Researcher: The target is a bacterial TRCF domain-containing protein: VQRDKSECLINLRVDAYIPETYIADGPGRIEAYKRIAAIQTPEDAADVLDELIDRYGDPPPSVSDLVNVSLARVQA

The starting nanobody, numbered sequentially, is: QVKLQESGGGLVQPGESLTLSCAVSVRLFLATDVGWYRQAPGKQREMVASIDYQGSTEYLDSVKGRFTVSRDNTKNTVKLQMNSLKPEDTAIYYCNAEIIRRRERYNYWGQGTQVTVSS

Predicted starting complex, target first:
């Protein structure tokens, strides 16, 4: 696991990712990353998580962390 | 699973200080608004202080200047610093979190922590 101290707040979430065990399909993971990157509001973040739960089940912490990091980026 | 745990309550003398803490266990803490409420015997629960997901705060007029709410987004905690406590601040203090699920807003409450300011 790589840490980048100069971007500590943004890169503290090195374990923020979508594992293949959650979404095995490569194109599916890419689409999910795109949806997460487009988050602008808490409503968007909740919608993305709701859709992921519906399609793939309860997400692991690394996915929830990814969503939280994306929302934090917009608010900074 | 949503869980809220308050701590830090106790018995103090007028003019003393207490810090309440709320540990917020939610999927999206950075999308969560948190508030502190209190309820004295025979009274309705009232909002004391709130802090939204962006860090914007609101306070009950009677506690402004004495109470400060803050959030620590790395520890998923919200704190209420209560200074210059008065007997009228005696109440059970509750942490509240507003969560968005399936395009609806839900409010979750902790168990409460007792604050008693002796008269």
């Amino acid at each position: 696991v790589q840490r980048d101290k100069s971007e500590c707040l943004i890169n503290l979430r090195v374990d923020a990712y979508i594992p293949e065990t959650y979404i095995a399909d490569g194109p599916g993971r890419i689409e999910a990353y795109k949806r997460i990157a487009a988050i602008q509001t808490p409503e968007d973040a909740a919608d993305v998580l709701d859709e992921l739960i519906d399609r793939y089940g309860d997400p692991p912490p690394s996915v929830s962390d990814l969503v939280n990091v994306s929302l934090a980026r917009v608010q900074a | 699973q949503v869980k809220l745990q308050e701590s830090g309550g106790g018995l103090v003398q007028p003019g003393e200080s207490l810090t309440l803490s709320c540990a917020v266990s939610v999927r999206l803490f950075l999308a969560t608004d948190v508030g502190w409420y209190r309820q004295a015997p025979g009274k309705q629960r009232e909002m004391v202080a709130s802090i939204d997901y962006q860090g914007s705060t609101e306070y009950l007029d009677s506690v402004k200047g004495r109470f400060t709410v803050s959030r620590d987004n790395t520890k998923n905690t919200v704190k209420l610093q209560m200074n210059s406590l008065k007997p009228e601040d005696t109440a059970i203090y509750y942490c509240n979190a507003e969560i968005i699920r399936r395009r609806e807003r839900y409010n979750y409450w902790g168990q409460g922590t007792q604050v008693t300011v002796s008269s």

Where do they meet?

Modeller: On a helical target surface. The nanobody's CDR1 lies against hydrophobic residues and Asn68, while its CDR3 arginines face the target's Glu43, Asp47, Asp50 and Asp54. All structures and binding effects here are computer predictions, not laboratory measurements.

Researcher: What does Leu30Ser + Arg102Tyr do to affinity?

Modeller: It raises predicted affinity, making this the current lead. In CDR1, Ser30 loses leucine's contact with the target's Ala72 but adds a hydrogen bond to Asn68. In CDR3, Tyr102 trades a salt bridge with the target's Asp54 for a hydrogen bond and packing. Either replacement could be responsible.

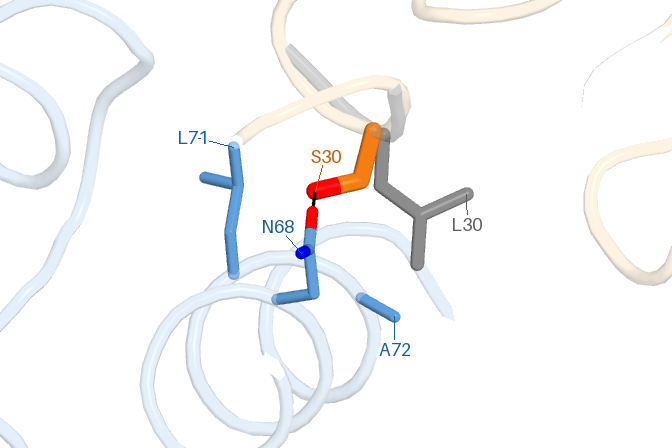
Leu30Ser beside the target's Asn68, Leu71 and Ala72, with the old side chain gray, the new one orange and target residues blue. Throughout, dashed lines are the polar contacts of just the one model drawn; the text counts only contacts that most of the models share.

Researcher: Is Tyr53Leu + Tyr106Ser a gain in affinity?

Modeller: No, predicted affinity drops sharply, and the binder has no reliable placement. Tyr53 in CDR2 rests against the target's Pro42 and Gln75, which leucine may not span. Tyr106 has no steady target contact, though it could support CDR3.

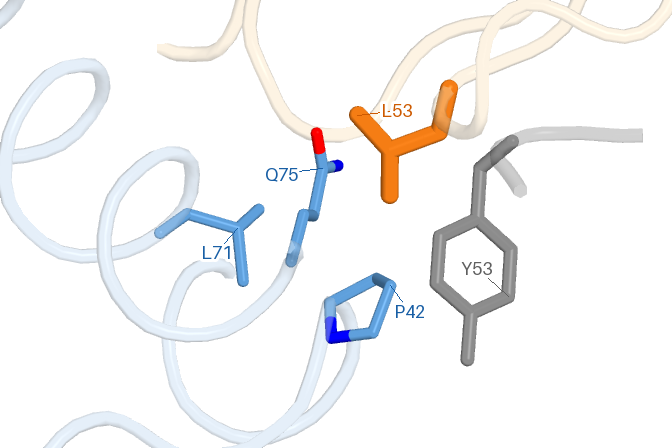
Tyr53Leu near the target's Pro42, Leu71 and Gln75.

Researcher: Is Arg27Ser + Tyr102Lys stronger or weaker than the current lead?

Modeller: Weaker, in the prediction. Ser27 in CDR1 loses arginine's salt bridge to the target's Asp58 and its packing against Leu49 and Ile53. Lys102 keeps only the backbone hydrogen bond to Asp50, so a positive charge alone does not ensure a salt bridge.

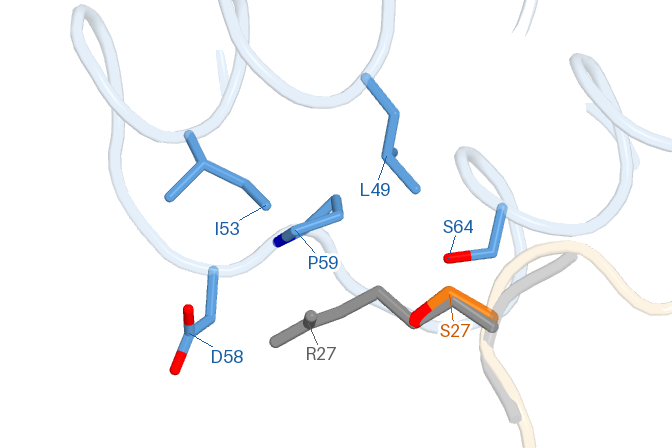
Arg27Ser near the target's Leu49, Ile53 and Asp58.

Researcher: Does Leu28Gln + Tyr102Glu weaken or strengthen binding?

Modeller: It greatly weakens modelled binding, leaving the arrangement uncertain. Leu28 in CDR1 sits among the target's Ala45, Ala46, Leu49 and Val67, a greasy patch that probably disfavors glutamine. Glu102 may also repel the target's Asp50 and Asp54.

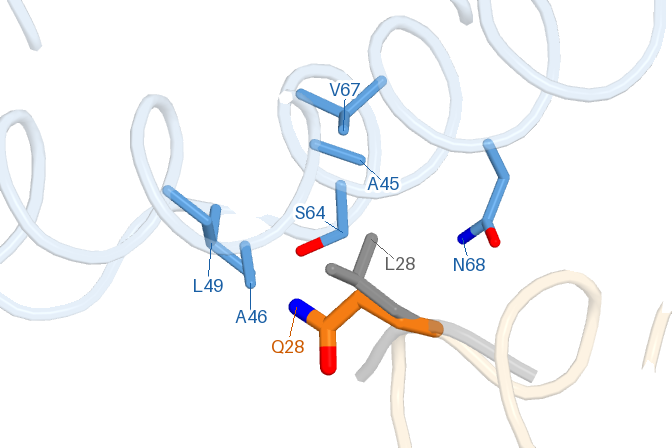
Leu28Gln, overlaid on the earlier pose, near the target's Ala45, Ala46, Leu49 and Val67.

Researcher: Does Arg27Tyr + Tyr102Arg compromise binding?

Modeller: No, it is a predicted improvement and becomes the current lead, retaining Ser30. Tyr27 still touches the target's Leu49 and Ile53, adds Pro59 and Ser64, and hydrogen-bonds to Asp58 in place of the salt bridge. Arg102 regains its salt bridge with Asp54. Both may help.

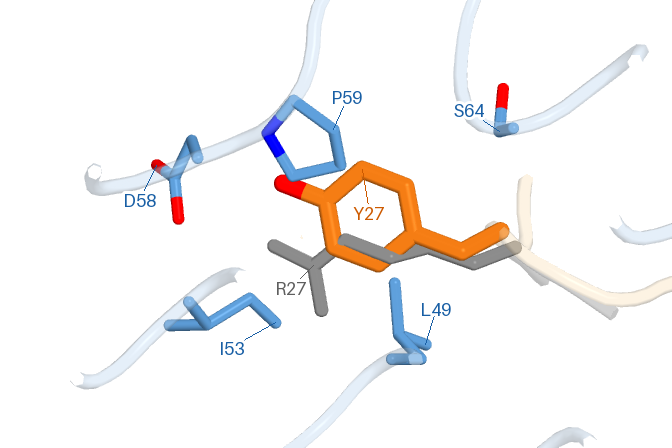
Arg27Tyr near the target's Leu49, Ile53, Asp58, Pro59 and Ser64.

Researcher: True or false: Tyr27Met + Arg102His changes binding very little.

Modeller: True, as modelled, so the current lead stays. Met27 keeps the hydrophobic contacts but loses the target's Asp58 and Ser64. His102 leans against Asp50 without bridging to Asp54, and the binder's Leu28 leaves Ala46. These lost contacts seem dispensable here.

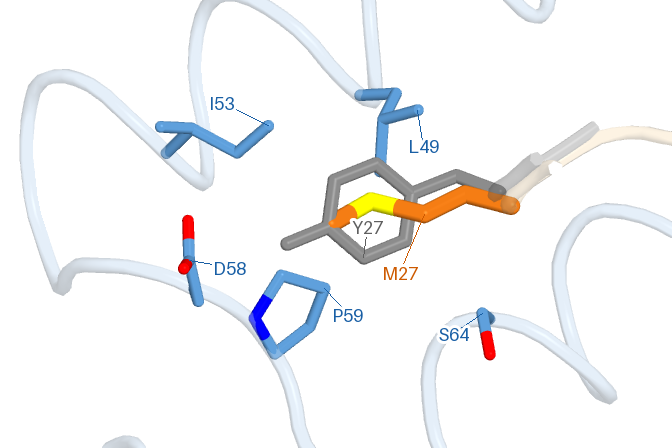
Tyr27Met near the target's Leu49, Ile53, Asp58 and Pro59.

Researcher: How does Tyr27Phe + Leu28Met affect affinity?

Modeller: Predicted affinity falls steeply, with no dependable binding geometry. Phe27 lacks the hydroxyl for the target's Asp58, but Met27 manages without one. That casts suspicion on Met28, whose unbranched chain may fit leucine's patch poorly.

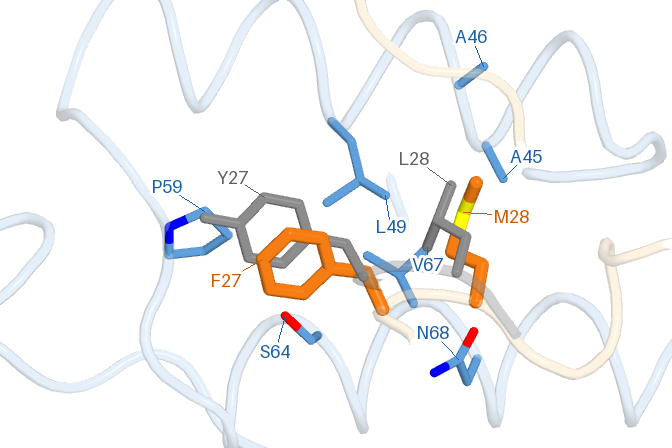
Tyr27Phe + Leu28Met near the target's Ala46, Leu49, Pro59 and Val67.

Researcher: Does Ser30Pro + Ile100Val bring a gain?

Modeller: No, computed affinity is much lower and the docking is unresolved. Proline lacks a backbone NH and could disrupt Ser30's hydrogen bonding with the target's Asn68. In CDR3, valine shortens Ile100, which contacts the target's Pro42, Glu43 and Ala46. Either could hurt.

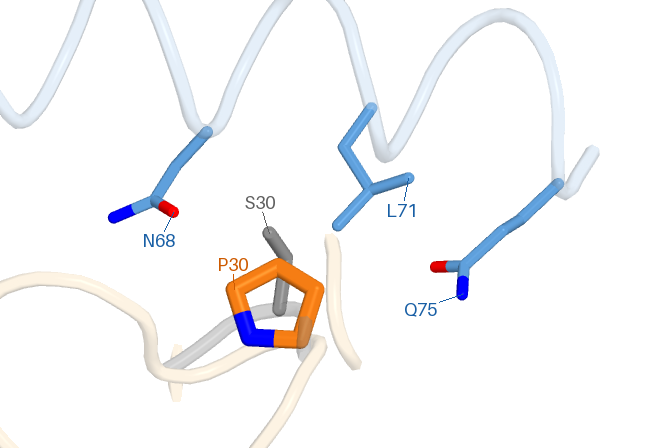
Ser30Pro near the target's Asn68, Leu71 and Gln75.

Researcher: Is Tyr27Arg + Ser56Ile a stronger or weaker binder?

Modeller: It is predicted to be weaker. Arg27 recovers the salt bridge to the target's Asp58 but gives up Ile53, Pro59 and Ser64. Position 56 in CDR2 has no steady target contact before or after, so position 27 is the likelier cause.

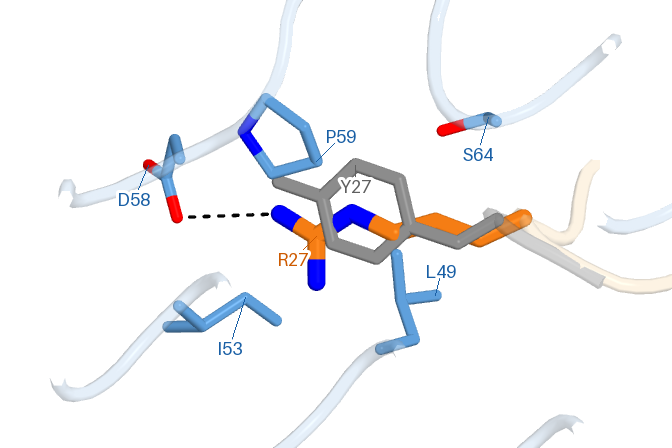
Tyr27Arg near the target's Ile53, Asp58, Pro59 and Ser64.

Researcher: Does Ala31Ile + Arg102His strengthen or weaken binding?

Modeller: It weakens predicted binding considerably. Ile31 in CDR1 still touches the target's Pro42, but the binder's Phe29 and Ser30 lose backbone hydrogen bonds to Asn68. His102 again lacks the Asp54 salt bridge. Since histidine is tolerated alongside Met27, the bulkier Ile31 may be displacing CDR1.

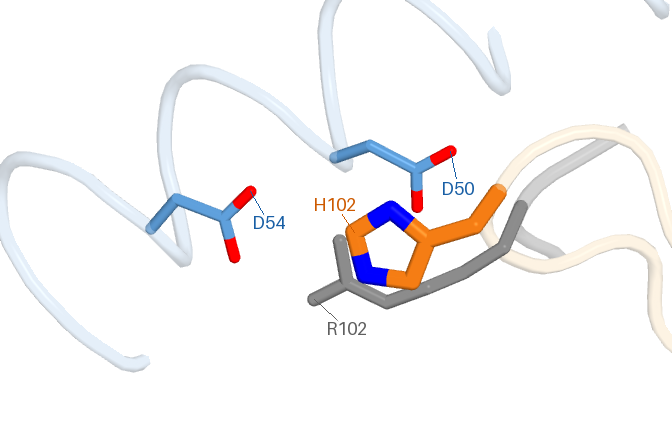
Arg102His beside the target's Asp50 and Asp54.

Researcher: Is binding compromised by Tyr27Leu + Ser30Ala?

Modeller: No, it is predicted to improve, and this becomes the current lead. Leu27 keeps only the target's Leu49 and the backbone bond to Asn68. Ala30 loses serine's side-chain hydrogen bonding but keeps its backbone bond to Asn68 and touches Leu71. The binder's Gln54 gains a hydrogen bond to Gln75. With so much also lost, contacts do not readily explain the gain.

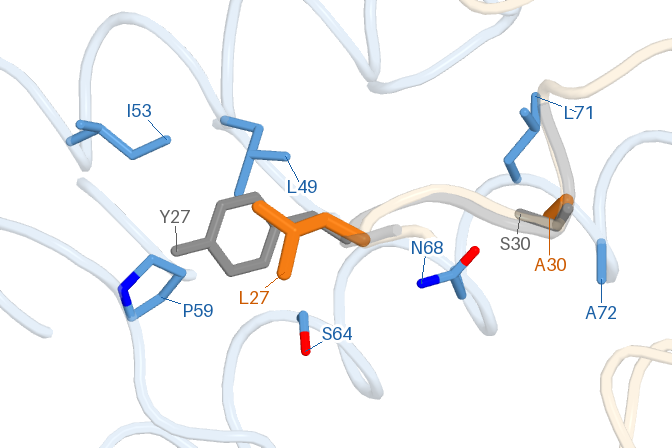
Tyr27Leu + Ser30Ala near the target's Leu49, Asn68 and Leu71.

Researcher: True or false: Arg101Pro + Arg103Gly makes little difference.

Modeller: False; modelled binding deteriorates badly, and no trustworthy pose emerges. These CDR3 arginines form salt bridges with the target's Asp50 and Asp47, respectively. Neither replacement can do that, and both may reshape the loop.

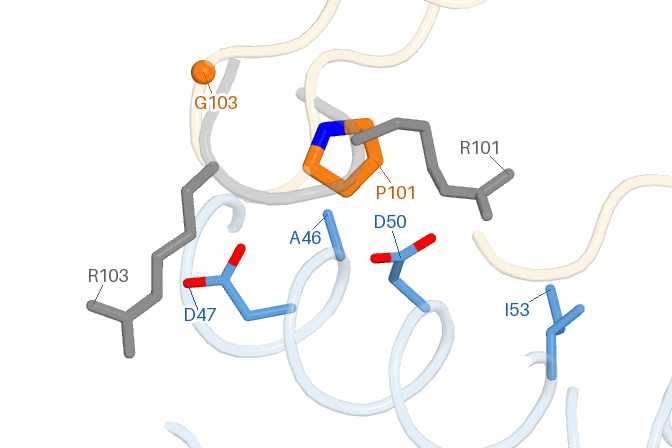
Arg101Pro + Arg103Gly near the target's Asp47 and Asp50.

Researcher: What does Leu28Tyr + Arg101Tyr do to affinity?

Modeller: It lowers the expected affinity greatly, and the binder's position is unclear. Tyr28 may crowd the patch around the target's Leu49 and Val67, while Tyr101 removes the charge that pairs with Asp50.

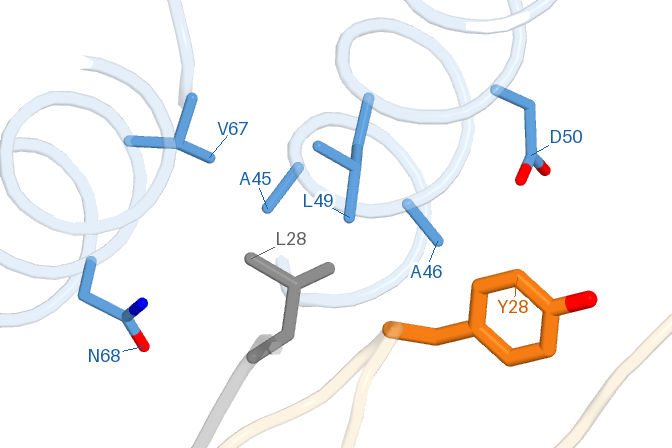
Leu28Tyr, overlaid on the earlier pose, near the target's Ala46, Leu49 and Val67.

Researcher: Is Arg101Tyr + Arg102Val a gain in affinity?

Modeller: No, it is a large predicted loss, without a well-defined complex. Leu28 is intact this time, but the charges facing the target's Asp50 and Asp54 are gone. Position 102 tolerates some uncharged residues, which points toward Arg101, though valine may hurt too.

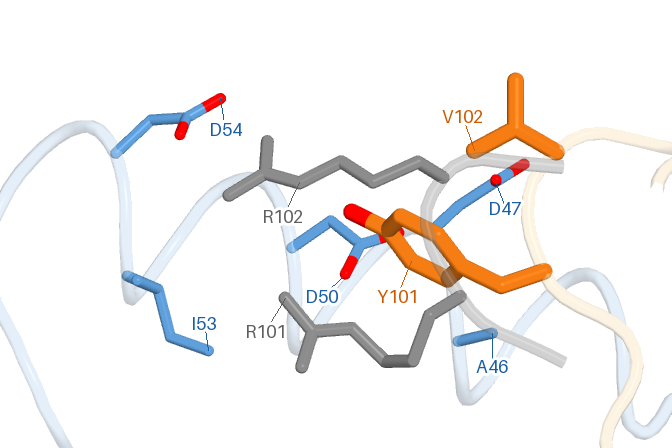
Arg101Tyr + Arg102Val, overlaid on the earlier pose, near the target's Asp50 and Asp54.

Researcher: Is Arg101Thr + Arg102Val stronger or weaker than the current lead?

Modeller: Far weaker by prediction, and the binder shifts. Both salt bridges disappear: Thr101 instead hydrogen-bonds to the target's Asp50, and Val102 moves to Asp47. The binder's Leu28 leaves Val67, while its Phe29 and Ala30 lose their backbone bonds to Asn68. New contacts, including a hydrogen bond from its Tyr53 to Glu43, apparently cannot compensate.

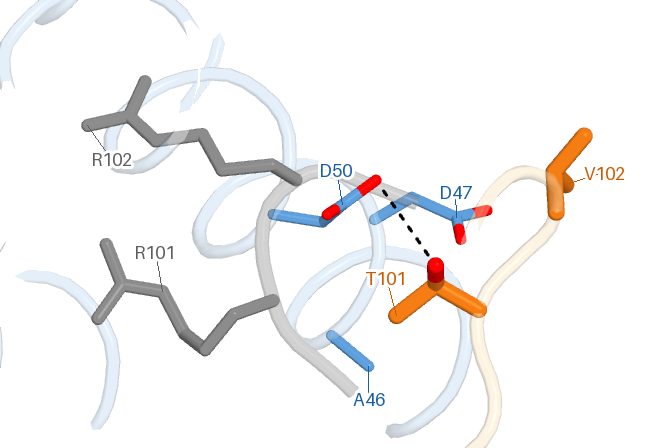
Arg101Thr + Arg102Val near the target's Ala46, Asp47 and Asp50, with the old binder overlaid on the new pose.

Researcher: Does Ala30Gln + Arg101Pro weaken or strengthen binding?

Modeller: It severely weakens computed binding, and no convincing placement remains. Gln30 may fit poorly where alanine meets the target's Asn68 and Leu71, although the starting leucine is accommodated. Pro101 again forfeits the salt bridge to Asp50.

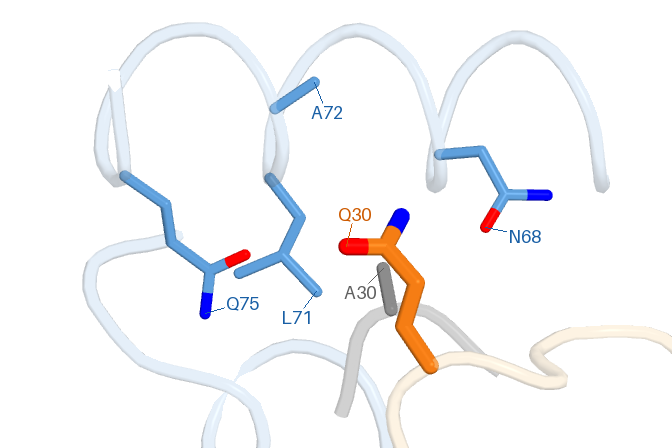
Ala30Gln near the target's Asn68, Leu71 and Ala72.

Researcher: Which design is best overall?

Modeller: The one carrying Arg27Leu + Leu30Ala relative to the start, with arginine restored at 102. It is predicted to bind far better than the starting nanobody, with a confidently modelled interface: QVKLQESGGGLVQPGESLTLSCAVSVLLFAATDVGWYRQAPGKQREMVASIDYQGSTEYLDSVKGRFTVSRDNTKNTVKLQMNSLKPEDTAIYYCNAEIIRRRERYNYWGQGTQVTVSS

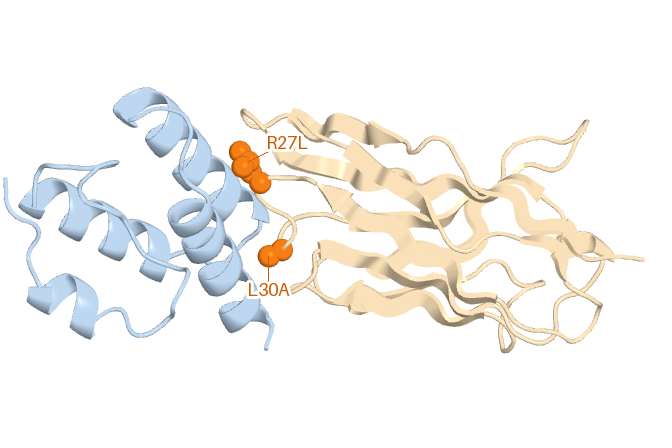
The final complex, with the target pale blue, the binder pale orange and side chains that differ from the start as orange spheres.

Researcher: What does this target want from a binder?

Modeller: The predictions favor a CDR1 whose backbone hydrogen-bonds to the target's Asn68, with leucine or another sizeable uncharged residue at 27, leucine at 28, and small residues at 30 and 31. The binder's Tyr53 and Ile100 cover the target's Pro42, while its Arg101, Arg102, Arg103 and Arg105 pair with Asp50, Asp54, Asp47 and Glu43, respectively. Positions 27 and 102 allow some variety.

The predictions argue against replacing Leu28 or Arg101, adding bulk at 31, putting proline in the contact loops, or setting an acid opposite the target's aspartates. Because the replacements come in pairs, each single-position preference remains an inference.